Biochemist: What is the target, and where does the binder sit?

Structural biologist: It is TPD1 protein homolog 1A-like, from flowering plants. The site is a patch of strand and loops, met by a helical minibinder of 64 residues. All structures and binding effects here are computed predictions, not experimental findings.

Biochemist: The target sequence is MAAALKFFYAILILGILGKGCCHCDINSIVISQHQTEHVVNGKPEFEVEVKNNCICTQENVRFSCVGFSSIEEVDPSIFRKEGNTCLLNNGEYFYGFTTIQFKYAWDTHFDLKPIDSVIACS

The starting binder is DEERIRRLRRLERQLKALYEREYKLYQFYAAEDPNGPEAQQLKRMLRGTARQIQRVQRMIRALQ

Co-folded model of the target and the binder:
């Protein structure tokens, strides 16, 4: 195998094990969303993808979700409003390098930003 | 009942996530020098993931 491929592997692993493992924080939670092809009771549907881009598991992950509402039921064990924030995955382990997906439907998308978590690096 | 079904769904979601993590960690491990320190750390994480999978599988079985 070429030396360039070995170099690529070394860079990737150093980025994950050396820096990513030691510096995991809430910014490692990456969220994106897109409008699906479906409409629910006259409102557009959005699919949300939440990724933990850290080798460490995180728990008690919370989002800023001002005014969050959905005419399509969102499984409350996946994502639910609690007071002024929204709780991801019932506060349970969000394993490193994994993705959680859910859908909601409303007049427009919401600006969902990760704001808090607990790092479980062991 | 409805509560038992909800718990099963949560556990099944956890198990799917654990398999996803196992797959990702294994890809990184397969690309490493098996005698290097990075491979040793990945092996430890893979063992921890396997234990979590077994624990979740037992919890699912207990609810069925």
């Amino acid at each position: 195998m070429a030396a360039a491929l070995k170099f690529f592997y070394a860079i990737l692993i150093l980025g994950i094990l050396g820096k990513g493992c030691c510096h995991c924080d809430i910014n490692s939670i990456v969220i994106s969303q897109h409008q699906t092809e479906h409409v629910v009771n006259g409102k557009p549907e959005f699919e949300v993808e939440v990724k933990n881009n850290c080798i460490c598991t995180q728990e008690n992950v919370r989002f800023s979700c001002v005014g969050f509402s959905s005419i399509e039921e969102v499984d409350p064990s996946i994502f639910r409003k609690e007071g002024n924030t929204c709780l991801l995955n019932n506060g349970e382990y969000f394993y490193g390098f994994t993705t959680i997906q859910f859908k909601y439907a409303w007049d427009t998308h919401f600006d969902l930003k990760p704001i808090d978590s607990v790092i479980a690096c062991s | 009942d409805e509560e038992r079904i909800r718990r099963l769904r949560r556990l099944e979601r956890q198990l799917k996530a654990l398999y996803e993590r196992e797959y990702k960690l294994y890809q990184f491990y397969a690309a490493e020098d098996p005698n290097g320190p990075e491979a040793q750390q990945l092996k430890r994480m893979l063992r921890g993931t396997a234990r979590q999978i077994q624990r979740v599988q037992r919890m699912i079985r207990a609810l069925q």

Which residues form the site?

Structural biologist: Chiefly the target's strand residues Phe97 and Thr98 and loop residues Ile55, Asp75, Ser77, Ile78, Tyr95 and Gly96. Each variant is compared with its parent, the best design so far.

Biochemist: Can I order L42M without worrying about losing binding?

Structural biologist: No, predicted binding drops sharply. The binder's Leu42, in helix 2, has no steady target contact, yet the variant cannot be placed confidently. The contacts don't explain why.

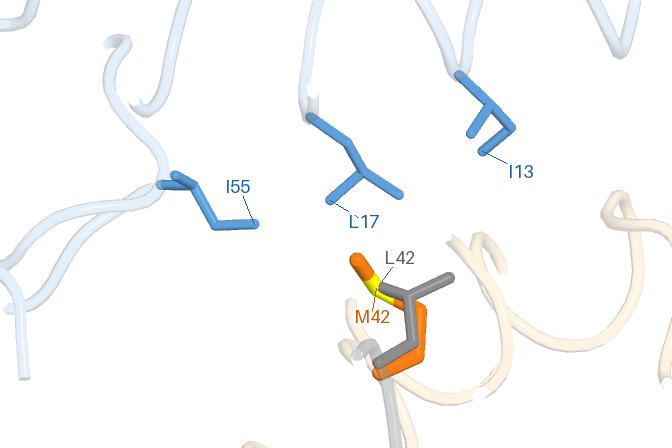
L42M on the parent's pose, with the old side chain gray, the new one orange, and target Ile13, Leu17 and Ile55 blue. In every panel, a dashed line is a polar contact in that particular model; the text goes by what most predictions agree on, which may be fewer bonds.

Biochemist: What would you expect from R13Q/M45I?

Structural biologist: Expect much weaker binding, with no reliable pose. In the parent, binder Arg13 hydrogen-bonds to target Ser77 and lies against Ile78, while binder Met45 meets target Ile55. Shortening either side chain could be responsible.

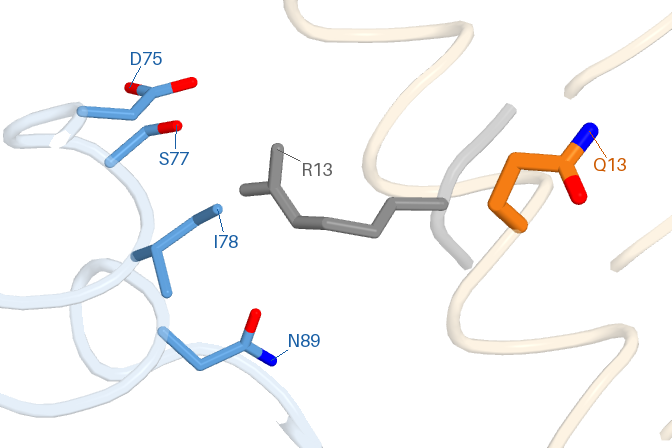
R13Q on the parent's pose, near target Asp75, Ser77 and Ile78.

Biochemist: Is A17L/L18V a stronger or weaker binder than the parent?

Structural biologist: Far weaker, the prediction says, and its placement is uncertain. Both original helix 1 residues rest against target Tyr95. Leucine may crowd that ring, or valine may fall short of it.

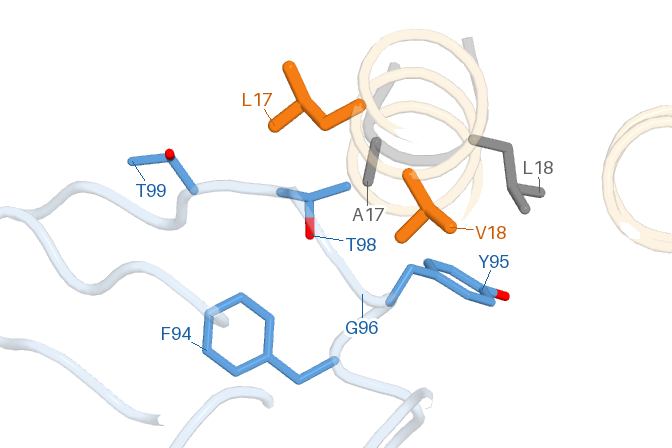
A17L/L18V on the parent's pose, near target Tyr95 and Gly96.

Biochemist: Is R21F an improvement?

Structural biologist: Yes, a predicted improvement, and it becomes the parent. Binder Arg21, in helix 1, hydrogen-bonds to the backbone of target Ile55 and Gly96 and touches Tyr95. Phenylalanine gives up those bonds but packs against Tyr95 and Gly96, while binder Phe28 gains target Ile55. A flat ring probably suits the surface left open by glycine.

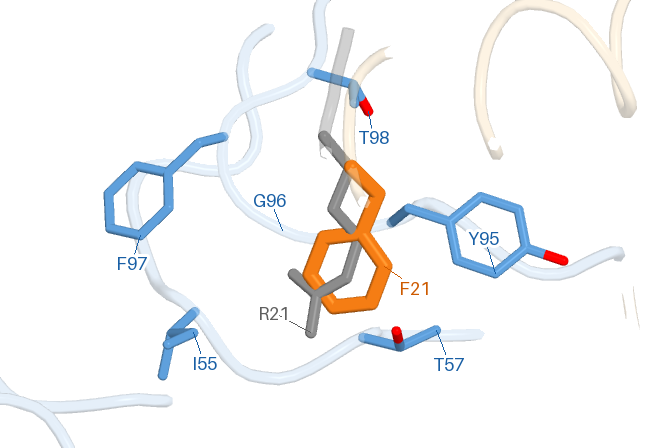
R21F with target Ile55, Tyr95 and Gly96.

Biochemist: Can I order F21Y/G48H without losing binding?

Structural biologist: Yes, predicted binding improves, and both substitutions carry forward. Binder Tyr21 keeps the ring packing and adds a hydrogen bond to the backbone of target Ile55. Binder position 48 has no steady target contact either way, but replacing glycine may stabilize helix 2, so the credit can't be divided.

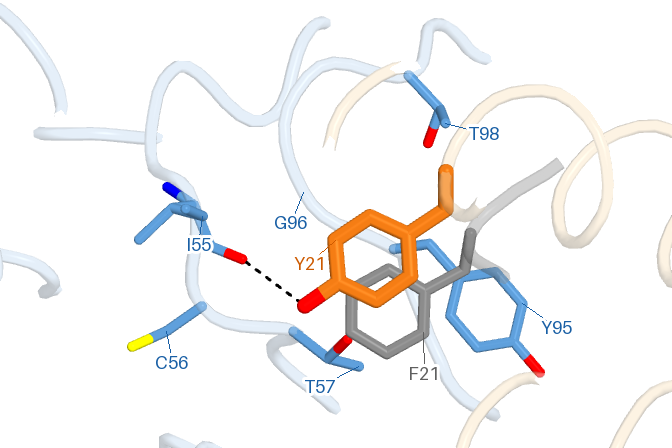
F21Y with target Ile55, Tyr95 and Gly96.

Biochemist: What should happen with A17L/Y21M/L42I?

Structural biologist: Expect far weaker binding, and no dependable pose. The binder gives up Tyr21's ring and hydroxyl, puts more bulk beside target Tyr95, and alters Leu42, which in this parent touches target Leu17. Any of these could matter.

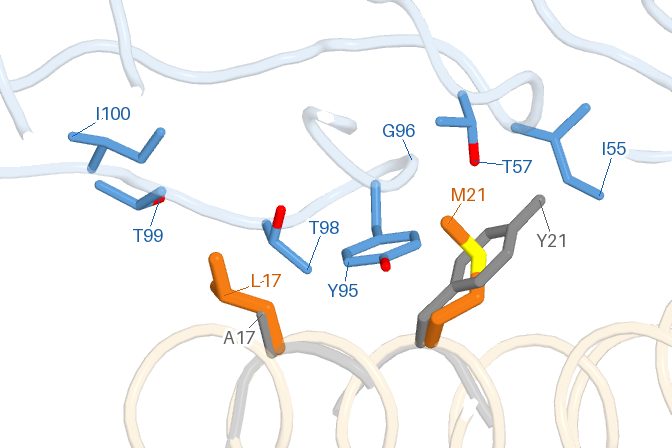
Y21M/A17L on the parent's pose, near target Ile55, Tyr95 and Gly96.

Biochemist: Is E38G/M45P stronger or weaker?

Structural biologist: Much weaker, as modelled. Binder Glu38 touches target Leu17 and binder Met45 touches target Ile55, and neither replacement keeps its contact. Glycine and proline also tend to disrupt helices, so helix 2 may suffer.

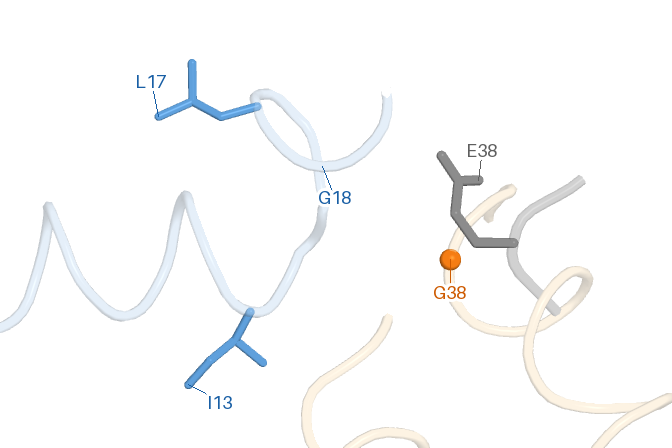
E38G with target Ile13, Leu17 and Gly18.

Biochemist: Does R13S/A17S/Q27M improve on the parent?

Structural biologist: No, it's a large predicted step backward. Binder Ser13 loses arginine's contacts with target Ser77 and Ile78, and the salt bridge to Asp75 seen in this parent. Binder Ser17 still touches target Tyr95, but Met27 loses glutamine's hydrogen bond to target Tyr9. The binder's Arg10, Gln14 and Glu38 shed contacts too.

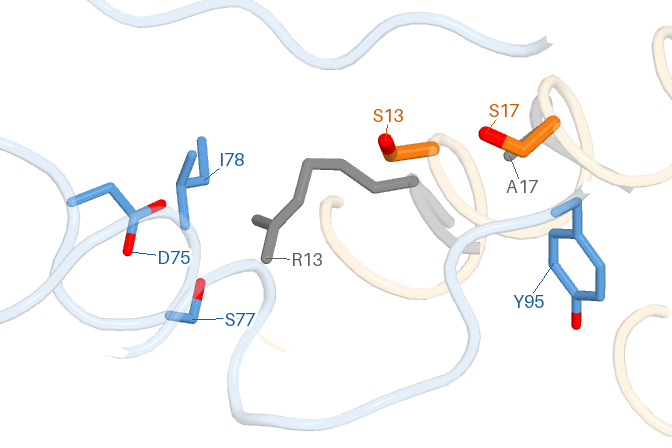
R13S/A17S with target Asp75, Ser77, Ile78 and Tyr95.

Biochemist: Can I order F28L without sacrificing binding?

Structural biologist: Yes, predicted binding holds steady, though the parent stays. Binder Phe28, late in helix 1, contacts target Leu12, Ile13 and Phe97. Leucine keeps only Phe97, suggesting the others are dispensable.

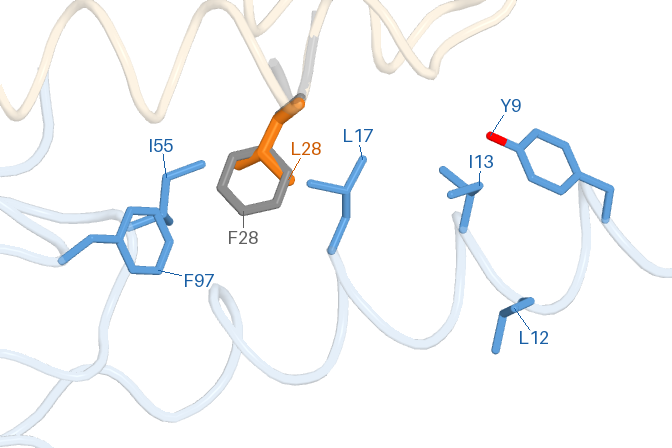
F28L with target Leu12, Ile13 and Phe97.

Biochemist: What would you expect from F28L/Q41M/L42Y?

Structural biologist: Expect roughly unchanged binding, so it isn't adopted. Binder Leu28 again keeps target Phe97, and Met41, like the glutamine, makes no steady contact. Binder Tyr42 trades target Leu17 for Ile55, and binder Glu38 leaves that leucine too, at no apparent net cost.

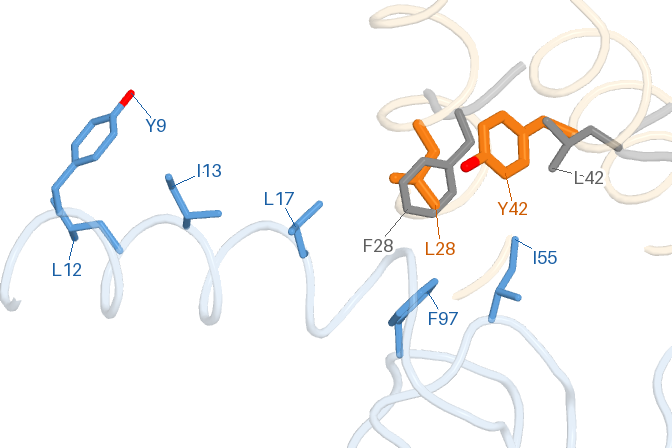
F28L/L42Y with target Leu17, Ile55 and Phe97.

Biochemist: Is T49V stronger or weaker?

Structural biologist: Neither, it's predicted to be on par, and the parent stands. At this helix 2 position, neither threonine nor the similarly shaped valine steadily touches the target.

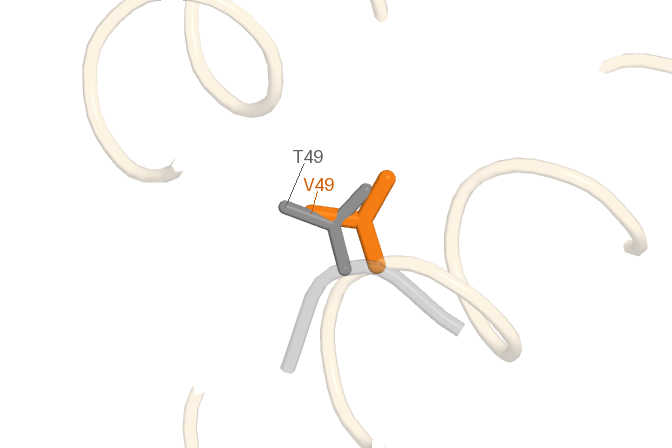
T49V, with no target residue close enough to draw.

Biochemist: Is R13S alone an improvement?

Structural biologist: No, it's a predicted step backward. Serine loses the contacts with target Asp75, Ser77 and Ile78, and the pose shifts, with binder Gln14 leaving target Tyr95 and binder Glu38 leaving target Leu17. Arginine's reach and charge probably help anchor this end of helix 1.

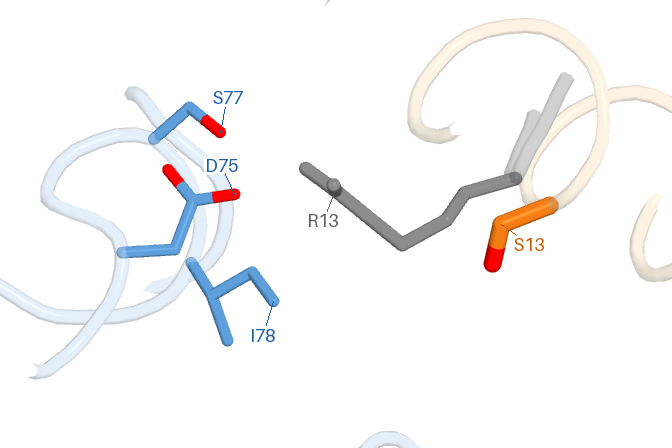
R13S with target Asp75, Ser77 and Ile78.

Biochemist: Can I order Y21E/K24H/E38D without worrying about binding?

Structural biologist: No, predicted binding falls steeply, and no pose is trustworthy. Glutamate replaces binder Tyr21's ring with a charge, plausibly a poor match for target Tyr95 and Gly96. But binder Lys24, against target Phe97, and binder Glu38, against target Leu17, also change, so the cause isn't isolated.

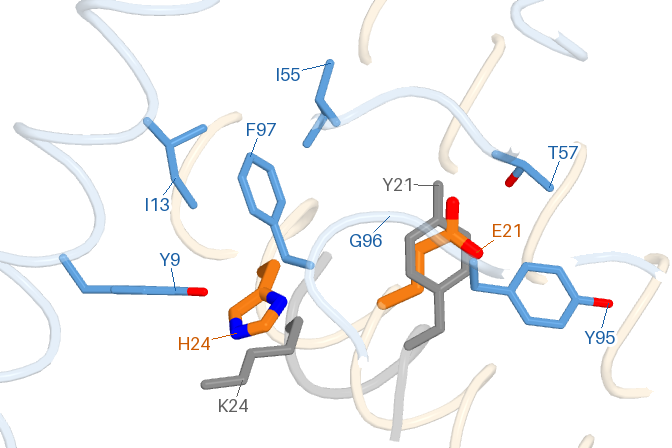
Y21E/K24H with target Ile55, Tyr95, Gly96 and Phe97.

Biochemist: What would Y21W/E32I do?

Structural biologist: Expect much weaker binding, with no convincing placement. Tryptophan may be too big for the spot where binder Tyr21 bonds to target Ile55. The binder's loop residue Glu32 only grazes target Ile13, though its replacement could still contribute.

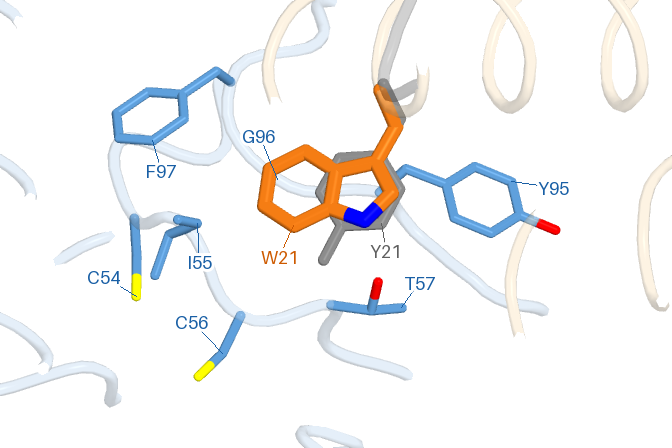
Y21W on the parent's pose, near target Ile55, Tyr95 and Gly96.

Biochemist: Is Q14F stronger or weaker?

Structural biologist: Far weaker in the prediction, which settles on no clear pose. Binder Gln14 both hydrogen-bonds to target Tyr95 and lies against it. Phenylalanine cannot make that bond and may be too bulky.

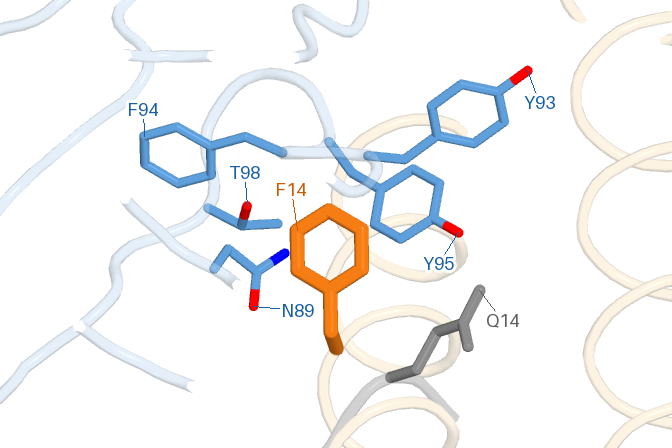
Q14F on the parent's pose, near target Asn89 and Tyr95.

Biochemist: Is R10N an improvement?

Structural biologist: No, it's modelled as on par and isn't kept. Binder Arg10 rests on target Ser77, whereas asparagine only brushes Ser77 and Glu92. Binder Arg13 swaps its bonds to target Asp75 and Ser77 for one to Asn89, and binder Gln14 moves its hydrogen bond from target Tyr95 to Glu92. These polar partners seem exchangeable.

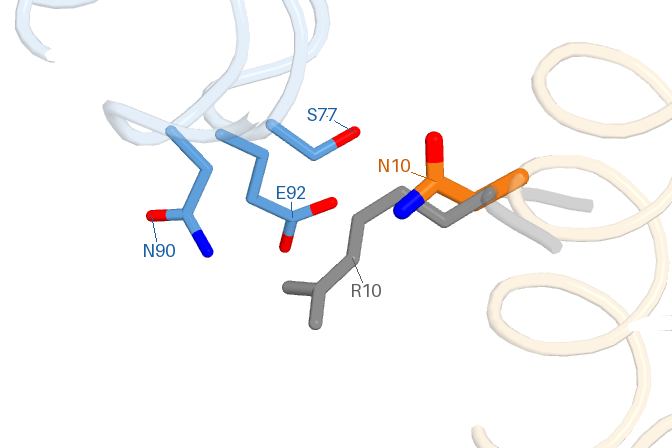
R10N with target Ser77, Asn90 and Glu92.

Biochemist: Can I order Y21F/E38A without losing binding?

Structural biologist: No, predicted binding drops. Binder Phe21 keeps the ring packing but lacks the hydrogen bond to target Ile55. Binder Ala38 misses target Leu17, and binder Gln14 stops packing against target Tyr95. That again suggests the hydroxyl matters, without isolating it.

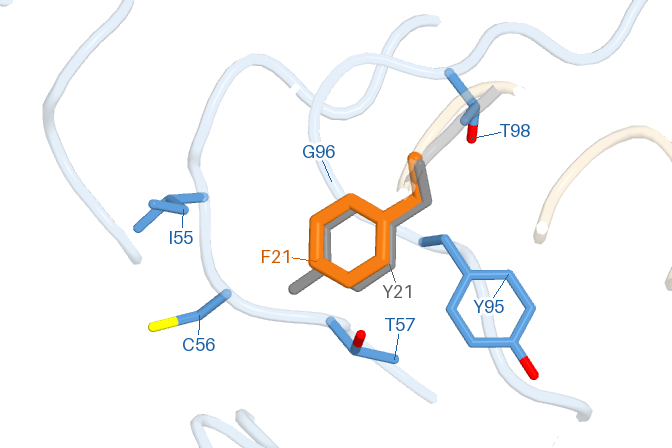
Y21F with target Ile55, Tyr95 and Gly96.

Biochemist: What would you expect from F28M/T49V/Q52E?

Structural biologist: Expect stronger binding, and this becomes the parent. Binder Met28 keeps target Phe97 and exchanges Leu12 and Ile13 for Ile55, while binder Glu38 loses target Leu17. Binder positions 49 and 52 have no steady target contact before or after. Flexible methionine may fit better, and T49V alone is neutral, but Glu52 or the combination could also explain the gain.

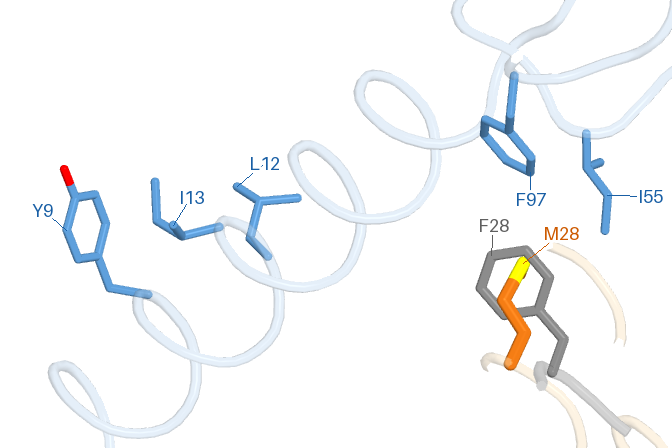
F28M with target Leu12, Ile13, Ile55 and Phe97.

Biochemist: Is Q14L/E20Q stronger or weaker?

Structural biologist: Much weaker, by prediction. Binder Leu14 touches target Tyr95 without glutamine's hydrogen bond. Binder Glu20 packs against target Thr98, whereas Gln20 only skims Thr98 and Thr99. Binder Arg10 and Ala17 also lose contact. Together with Q14F, this suggests position 14 prefers a polar side chain.

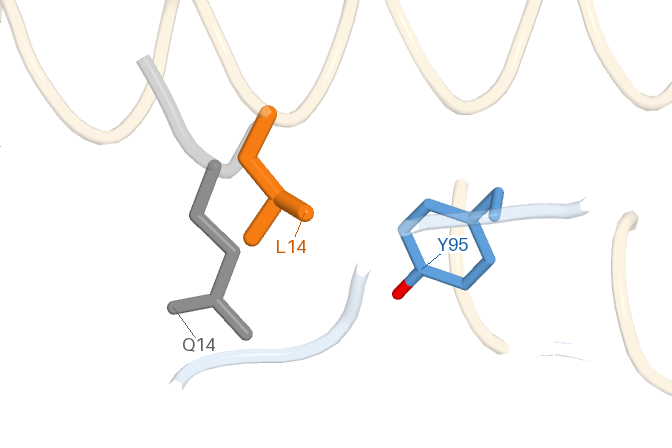
Q14L with target Tyr95.

Biochemist: Which design is best overall?

Structural biologist: The one carrying R21Y/F28M/G48H/T49V/Q52E. It has a confidently modelled interface and is predicted to bind far better than the start.

Its sequence is DEERIRRLRRLERQLKALYEYEYKLYQMYAAEDPNGPEAQQLKRMLRHVAREIQRVQRMIRALQ

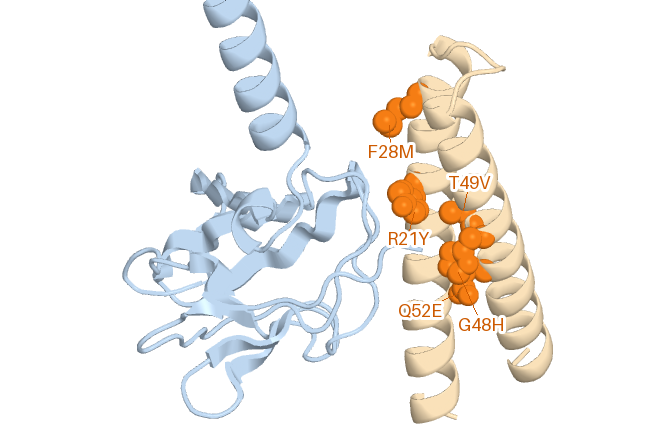
The final complex, with the target pale blue, the binder pale orange, and side chains that differ from the start as orange spheres.

Biochemist: So what does this target want from a binder?

Structural biologist: The predictions favor an interface carried mainly by helix 1. At binder position 21 they favor a ring against target Tyr95 and Gly96, apparently best as tyrosine, which also bonds to the Ile55 backbone. Binder Gln14, Ala17 and Leu18 surround target Tyr95, and binder Glu20 meets target Thr98. Binder position 13 favors a long, positively charged arginine near target Asp75, Ser77 and Ile78.

Target Ile55 and Phe97 suit nonpolar packing, supplied by binder Leu25, Met28, Met45 and the stem of Lys24. Binder positions 10, 28 and 49 tolerate some change.

The predictions argue against serine at binder position 13, phenylalanine at 14 and, in the starting design, methionine at 42. On evidence from combined substitutions only, they also discourage leucine at 14 or 17, methionine, glutamate or tryptophan at 21, and introducing glycine or proline into helix 2.